Client: The target is adenine phosphoribosyltransferase, with this sequence: MSIDFKKYIASVKDFPNEGIIFRDITPILQDGEAFAAATHEIAEYAKSRQADVIVGPEARGFLVGTPVAIELGIGFVPARKPHKLPREVEAAAYDLEYGSNVLEMHKDAIKPGQRVVICDDLMATAGTMHATKELIERLGGKVVGAAFYIELTDLKGREKFPDVDIFSLVQYTGA

The starting design is an 80-residue minibinder: GYSKKEKKELDKLLKKLLKAKSKEKILKIGQRILFVLGIDEQIAQQIAFQVDKKGKKVVFNMAYKNGFESELVEEYVKNN

Predicted starting complex, target first:
Amino acid sequence: MSIDFKKYIASVKDFPNEGIIFRDITPILQDGEAFAAATHEIAEYAKSRQADVIVGPEARGFLVGTPVAIELGIGFVPARKPHKLPREVEAAAYDLEYGSNVLEMHKDAIKPGQRVVICDDLMATAGTMHATKELIERLGGKVVGAAFYIELTDLKGREKFPDVDIFSLVQYTGA
Amino acid sequence: GYSKKEKKELDKLLKKLLKAKSKEKILKIGQRILFVLGIDEQIAQQIAFQVDKKGKKVVFNMAYKNGFESELVEEYVKNN
Repeated sequence: MSIDFKKYIASVKDFPNEGIIFRDITPILQDGEAFAAATHEIAEYAKSRQADVIVGPEARGFLVGTPVAIELGIGFVPARKPHKLPREVEAAAYDLEYGSNVLEMHKDAIKPGQRVVICDDLMATAGTMHATKELIERLGGKVVGAAFYIELTDLKGREKFPDVDIFSLVQYTGA
Repeated sequence: GYSKKEKKELDKLLKKLLKAKSKEKILKIGQRILFVLGIDEQIAQQIAFQVDKKGKKVVFNMAYKNGFESELVEEYVKNN
């Protein structure tokens, strides 16, 4: 059975401020059938990319990526904002001048040659994906795909990664 | 709340934002401020999209609404 995931995404106008539309994925998470279906579609995508491991940036990448890793029977690796992970970390930033998308991963989290699919809730301007991809590559991993619940296509984040296959469950324009 | 290091960095960045003139500089400084404030990534990306229409005031309003205690922020929001 095919689920219309847009029916499970709340669009909250002017939240938290005027002119912002917040796309709330919690109805997907709250409905067991929708959550299972979303997870399955992304797991099938990641399987088609022959993923060895799933990487998800905090915080909602944990919610998207961990069930996918479980369905596939493979590991999950978190990417976190600075100073959250114990032990030795590798760090990467997208905007070098101001470090606006700094993320960290454990230095031992990815083995050289591992095929990685990145999972997150949202693809927009793609700063988080860029930092996550950089971390994976510094550890010797190969980013073979990325999967998202939502893509905001007007922000053209996908175009910043012509060498990476990108999957999204739903797309919005006019964000 | 914010650590001493975060508060010092935010104060510096907000002063730089106040002086920034170009949309590009306003966006870069603003994005760093939003990151240090812990603002949701979806919201931060939409704010970047709105720079043309509302400029730096959106960043100051987010700092204020997010509870960052600063006389600079309070004065800016009051006057804008």

How does it sit on the target?

Consultant: Every structure and outcome here is a prediction, and none comes from measurement. The binder's helix 3 supplies most of the interface. Its Q42, I43, Q46, I47 and Q50 lie along the target stretch from P16 to R23, while its Q45 meets target T125 and its F49 rests on target L155. Helix 2 leans against target Y98, and helix 4 reaches target P16 and N17. Each variant is compared with the parent sequence, meaning the best design so far.

Client: What do Q42H, Q50H and D52L do together in helix 3?

Consultant: Predicted affinity is higher, and this variant becomes the parent sequence. Binder H42 hydrogen-bonds to target R60 instead of the R23 backbone, binder H50 adds a bond to the target's I21 backbone, and binder L52 reaches target D154 and L155, where aspartate has no steady partner. Removing a negative charge near D154 may help, but the pose also shifts, and no single mutation can take the credit.

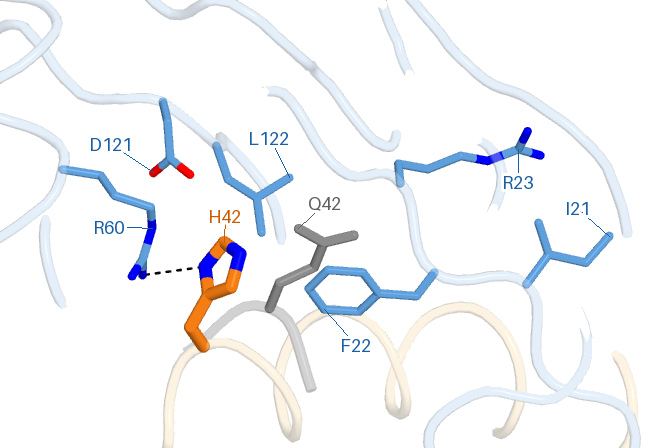
Q42H near target F22, R60 and L122, with the old side chain gray, the new one orange and target residues blue. Each close-up shows one of several predicted models, with close polar atoms joined by dashes; the text goes by what most predictions agree on, which may be fewer bonds.

Client: How about L27F in helix 2?

Consultant: This is expected to be a weaker binder, so leucine stays. Binder L27 touches target L155, whereas phenylalanine finds no lasting contact, and binder H50 loses its backbone bond. The ring may fit poorly in the leucine's space.

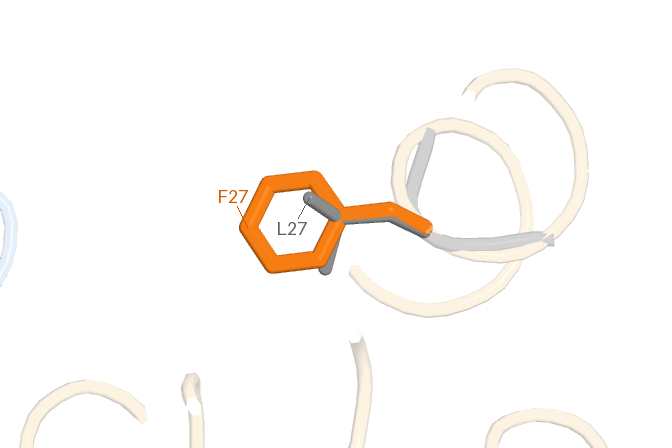
L27F, with the old binder laid onto the new pose and no target residue close enough to draw.

Client: And H50M?

Consultant: Predicted affinity is far lower, and H50 is retained. The histidine lies against target I20 and I21 and bonds to the I21 backbone, which a methionine side chain cannot mimic. That loss is a plausible cause, though the variant has no reliable pose to inspect.

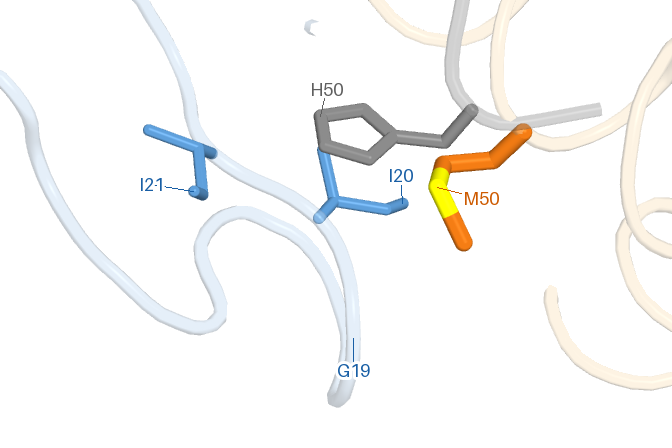
H50M beside target G19, I20 and I21.

Client: What happens with L52F?

Consultant: Predicted affinity is about the same, so the parent sequence keeps L52. Both side chains touch target D154 and L155, and the extra bulk appears to add nothing.

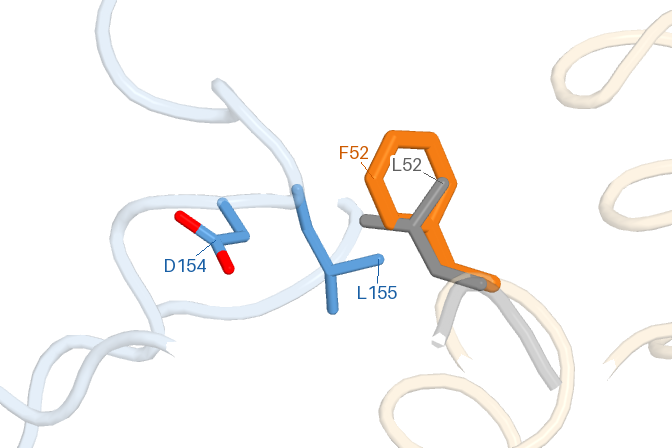
L52F beside target D154 and L155.

Client: What about combining Q46L, I47L and K65T?

Consultant: The variant is expected to be a much weaker binder and is dropped. In the parent sequence, Q46 bonds to the target's R23 backbone, I47 touches target P16, and K65 bonds to that proline's backbone. Losing these hydrogen bonds could be costly, but the variant cannot be placed with confidence, and the mutations' effects are not separable here.

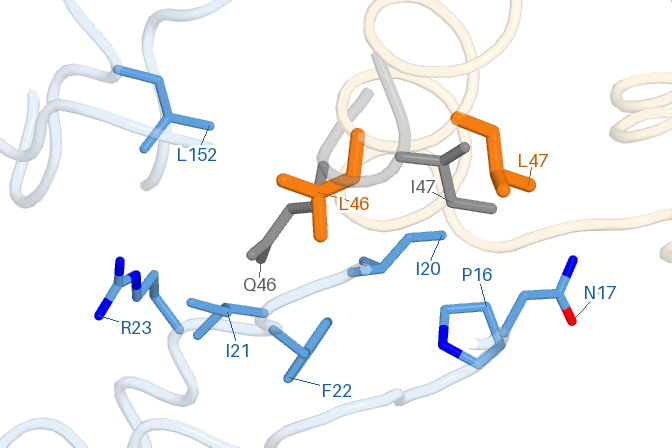
Q46L and I47L near target P16, I20, F22 and R23.

Client: How does R32V fare in helix 2?

Consultant: It leaves predicted affinity essentially unchanged, and R32 stays. Arginine touches target E97, while valine touches the neighboring Y98, so one loop contact seems to substitute for another.

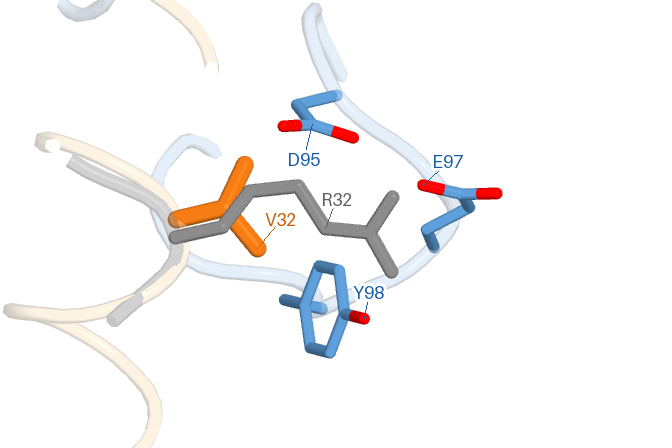
R32V with target D95, E97 and Y98.

Client: And Q45E in helix 3?

Consultant: This is expected to be a stronger binder, and the mutation is carried forward. In the parent sequence, glutamine just rests on target A124. Glutamate keeps that contact and hydrogen-bonds to both the backbone and side chain of target T125. A carboxylate readily accepts bonds from backbone NH and hydroxyl groups, which probably suits this loop.

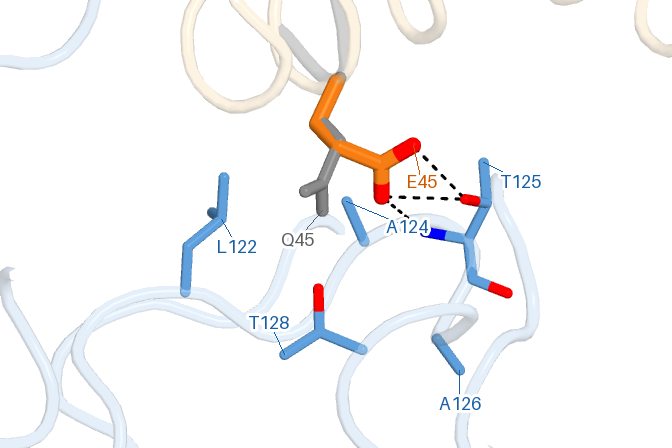
Q45E among target A124, T125, A126 and T128.

Client: What does K53T do, further along that helix?

Consultant: Predicted affinity is higher, so T53 joins the parent sequence. Lysine touches target G174 and forms a salt bridge with target D154, while threonine keeps only the G174 contact. The contacts do not explain the gain, although exposed salt bridges often contribute little.

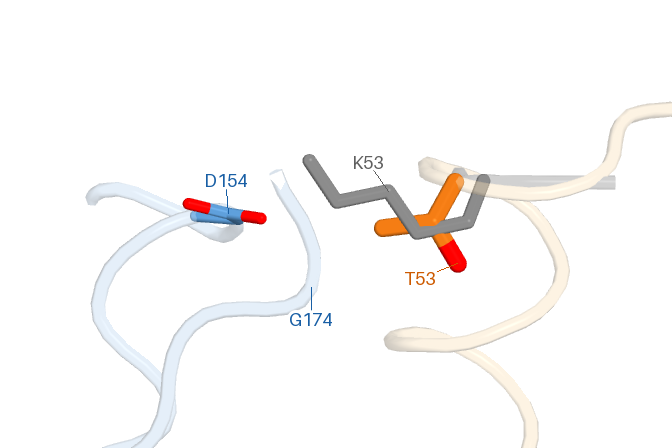
K53T with target D154 and G174.

Client: Suppose H42Q and H50Q restore the original glutamines?

Consultant: A much weaker binder is expected, so both histidines stay. Binder Q42 loses the hydrogen bond to target R60 and the contact with target L122. Binder Q50 bonds to the target backbone at G19 instead of I21. The rings may combine packing and bonding geometry better than flexible amides do, though their separate shares are unknown.

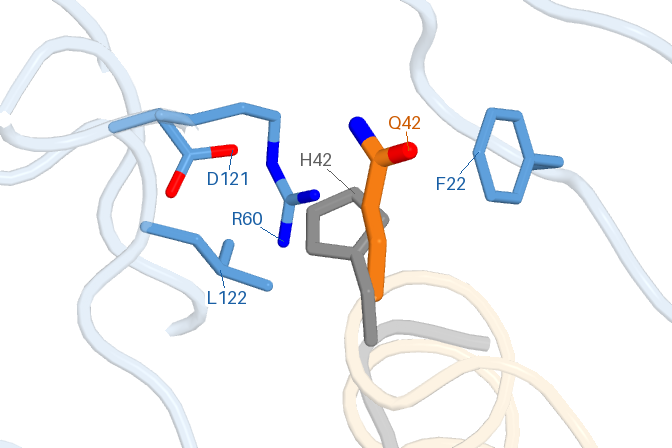
H42Q with target F22, R60, D121 and L122.

Client: What about H42Q with T53K and K65N?

Consultant: Predicted affinity is lower, and none is kept. Binder Q42 bonds to target R60 and D121 but leaves F22 and L122. Binder K53 still touches target G174, while the shorter N65 retains target N17 but loses the P16 backbone bond. Any of these mutations might contribute.

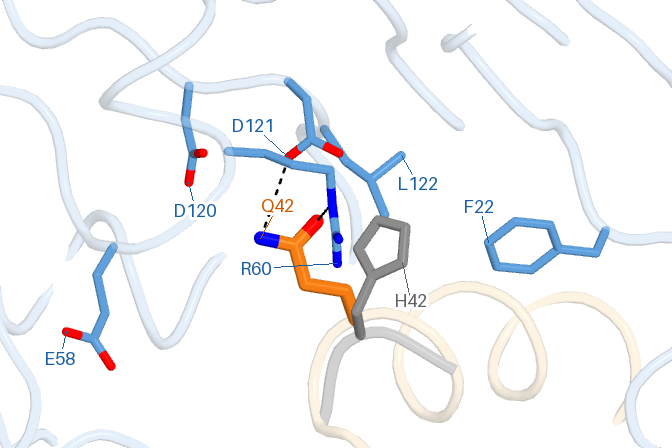
H42Q among target F22, E58, R60, D120, D121 and L122.

Client: How do A48L and K56R fare?

Consultant: Together they give higher predicted affinity, and both enter the parent sequence. In helix 3, A48 contacts target L155, while leucine only grazes target T125 and L155. Position 56, in helix 4, has no steady target contact either way. Elsewhere, binder F49 gains target Y172, and binder H50 and T53 gain target A175. The benefit may therefore be indirect, and it cannot be assigned to either mutation.

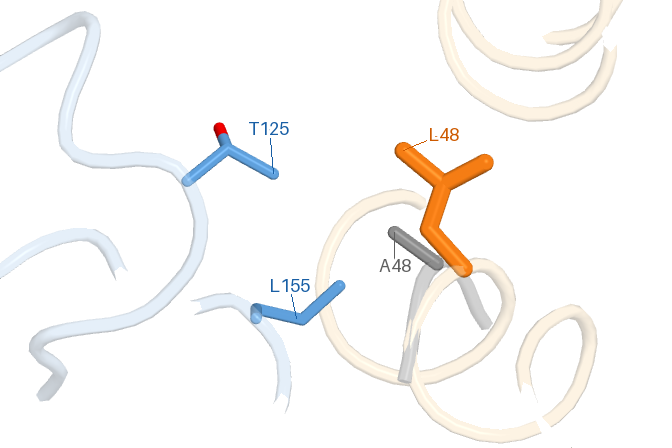
A48L near target T125 and L155.

Client: What about N61R in helix 4?

Consultant: There is no clear change in predicted affinity, so N61 remains. Either residue bonds to target N17 through its own backbone, which may be why the side chain matters little.

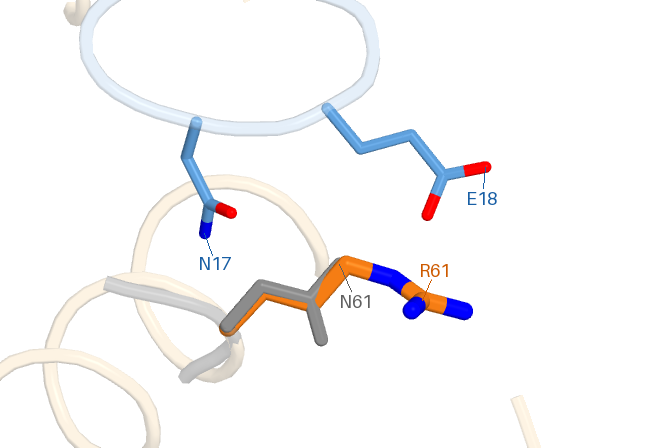
N61R beside target N17 and E18.

Client: And L48T?

Consultant: Predicted affinity is far lower, so L48 stays. Threonine, like leucine, only brushes target T125 and L155, so direct contacts do not explain the drop. However, binder L27, F49 and H50 lose target L155, Y172 and A175, respectively. Alanine and leucine both favor helices, and polar, beta-branched threonine may disturb how helix 3 sits.

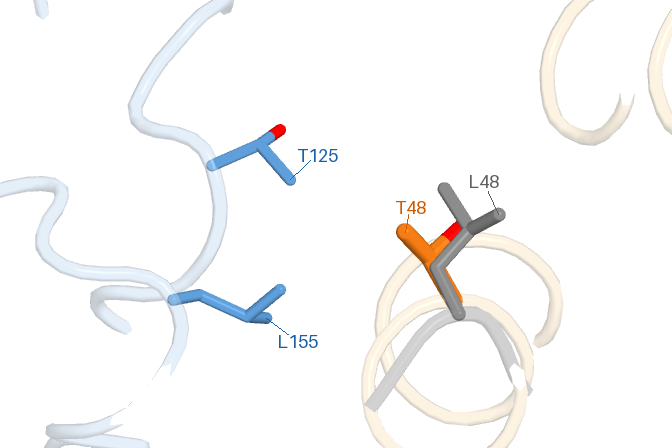
L48T near target T125 and L155.

Client: What does Q46L do alone?

Consultant: It is expected to make a far weaker binder, and Q46 is kept. Glutamine lies against target F22 and R23 and bonds to the R23 backbone. Leucine cannot form that bond and touches target I20 instead, in a shifted pose. New polar contacts elsewhere do not compensate, suggesting that the amide holds the helix in register.

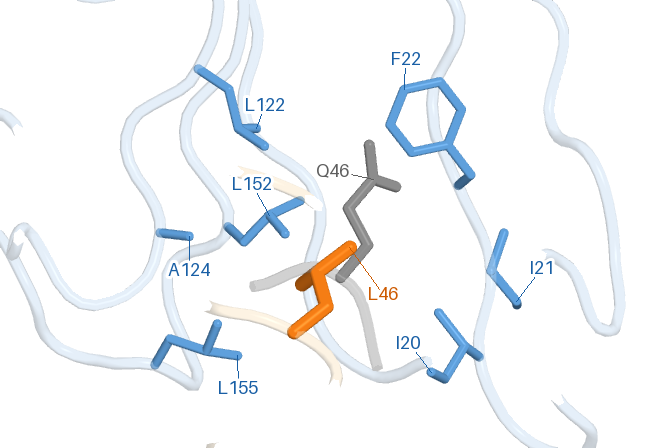
Q46L with target I20, I21, F22 and L122.

Client: How about L52H with K65Q?

Consultant: The pair has lower predicted affinity and is set aside. Binder H52 still touches target D154 and L155, though it is more polar than leucine. Binder Q65 trades the bond to the target's P16 backbone for bonds to N17 and the E18 backbone. Either poorer hydrophobic packing or the changed hold on that loop could be responsible.

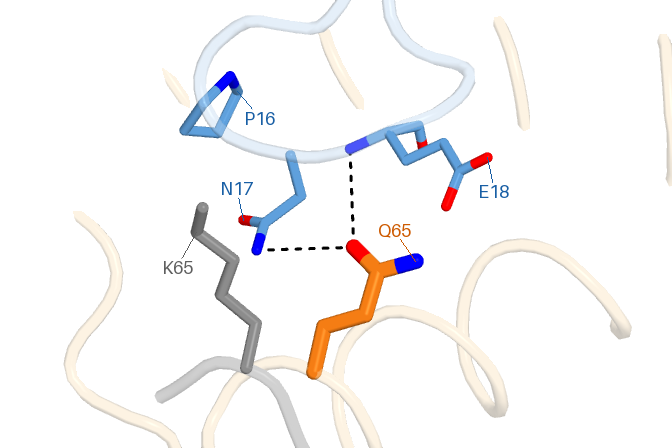
K65Q beside target P16, N17 and E18.

Client: What happens with L27V?

Consultant: Predicted affinity holds about level, and L27 is retained. Valine preserves the contact with target L155 that phenylalanine loses, suggesting that a modest aliphatic side chain is enough.

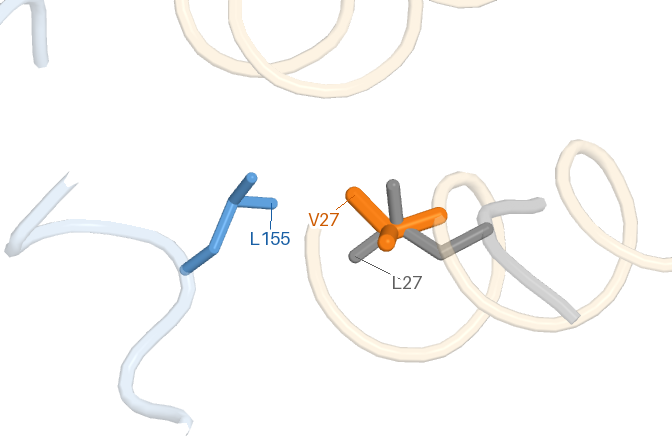
L27V beside target L155.

Client: Which design is best overall?

Consultant: The one carrying Q42H, Q45E, A48L, Q50H, D52L, K53T and K56R. Its predicted affinity is far higher than the starting design's, and its interface is modelled with confidence. Its sequence is: GYSKKEKKELDKLLKKLLKAKSKEKILKIGQRILFVLGIDEHIAEQILFHVLTKGRKVVFNMAYKNGFESELVEEYVKNN

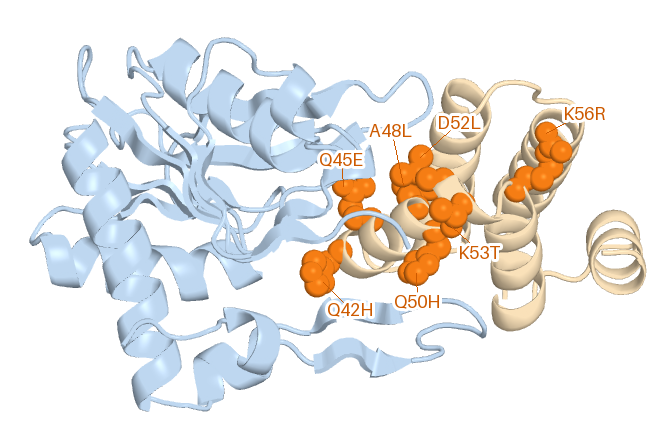
The final complex, with the target pale blue, the binder pale orange and side chains that differ from the start as orange spheres.

Client: So what does this target want from a binder?

Consultant: The predictions favor a helix whose polar side chains meet the target's backbone: glutamate at binder position 45 for target T125, glutamine at 46 for R23, and histidine at 50 for I21. Alongside H50 they favor histidine at 42, which nestles against target F22, R60 and L122 and, in the final model, bonds to target D121.

Hydrophobic contacts surround target L155. There the predictions favor leucine or valine at binder position 27, leucine or phenylalanine at 52, and a helix-friendly residue such as leucine at 48. Binder F49 spans target L152, L155 and the C-terminal residues, though no variant tests it. Threonine is preferred over lysine at 53. Lysine at 65 seems worth keeping for its bond to target P16, but it is only ever replaced alongside other mutations. Binder positions 32 and 61 tolerate the substitutions tried.

The changes to avoid, judging by predicted affinity, are hydrophobic replacements at binder positions 46 or 50, returning both histidines to glutamine, threonine at 48 and phenylalanine at 27.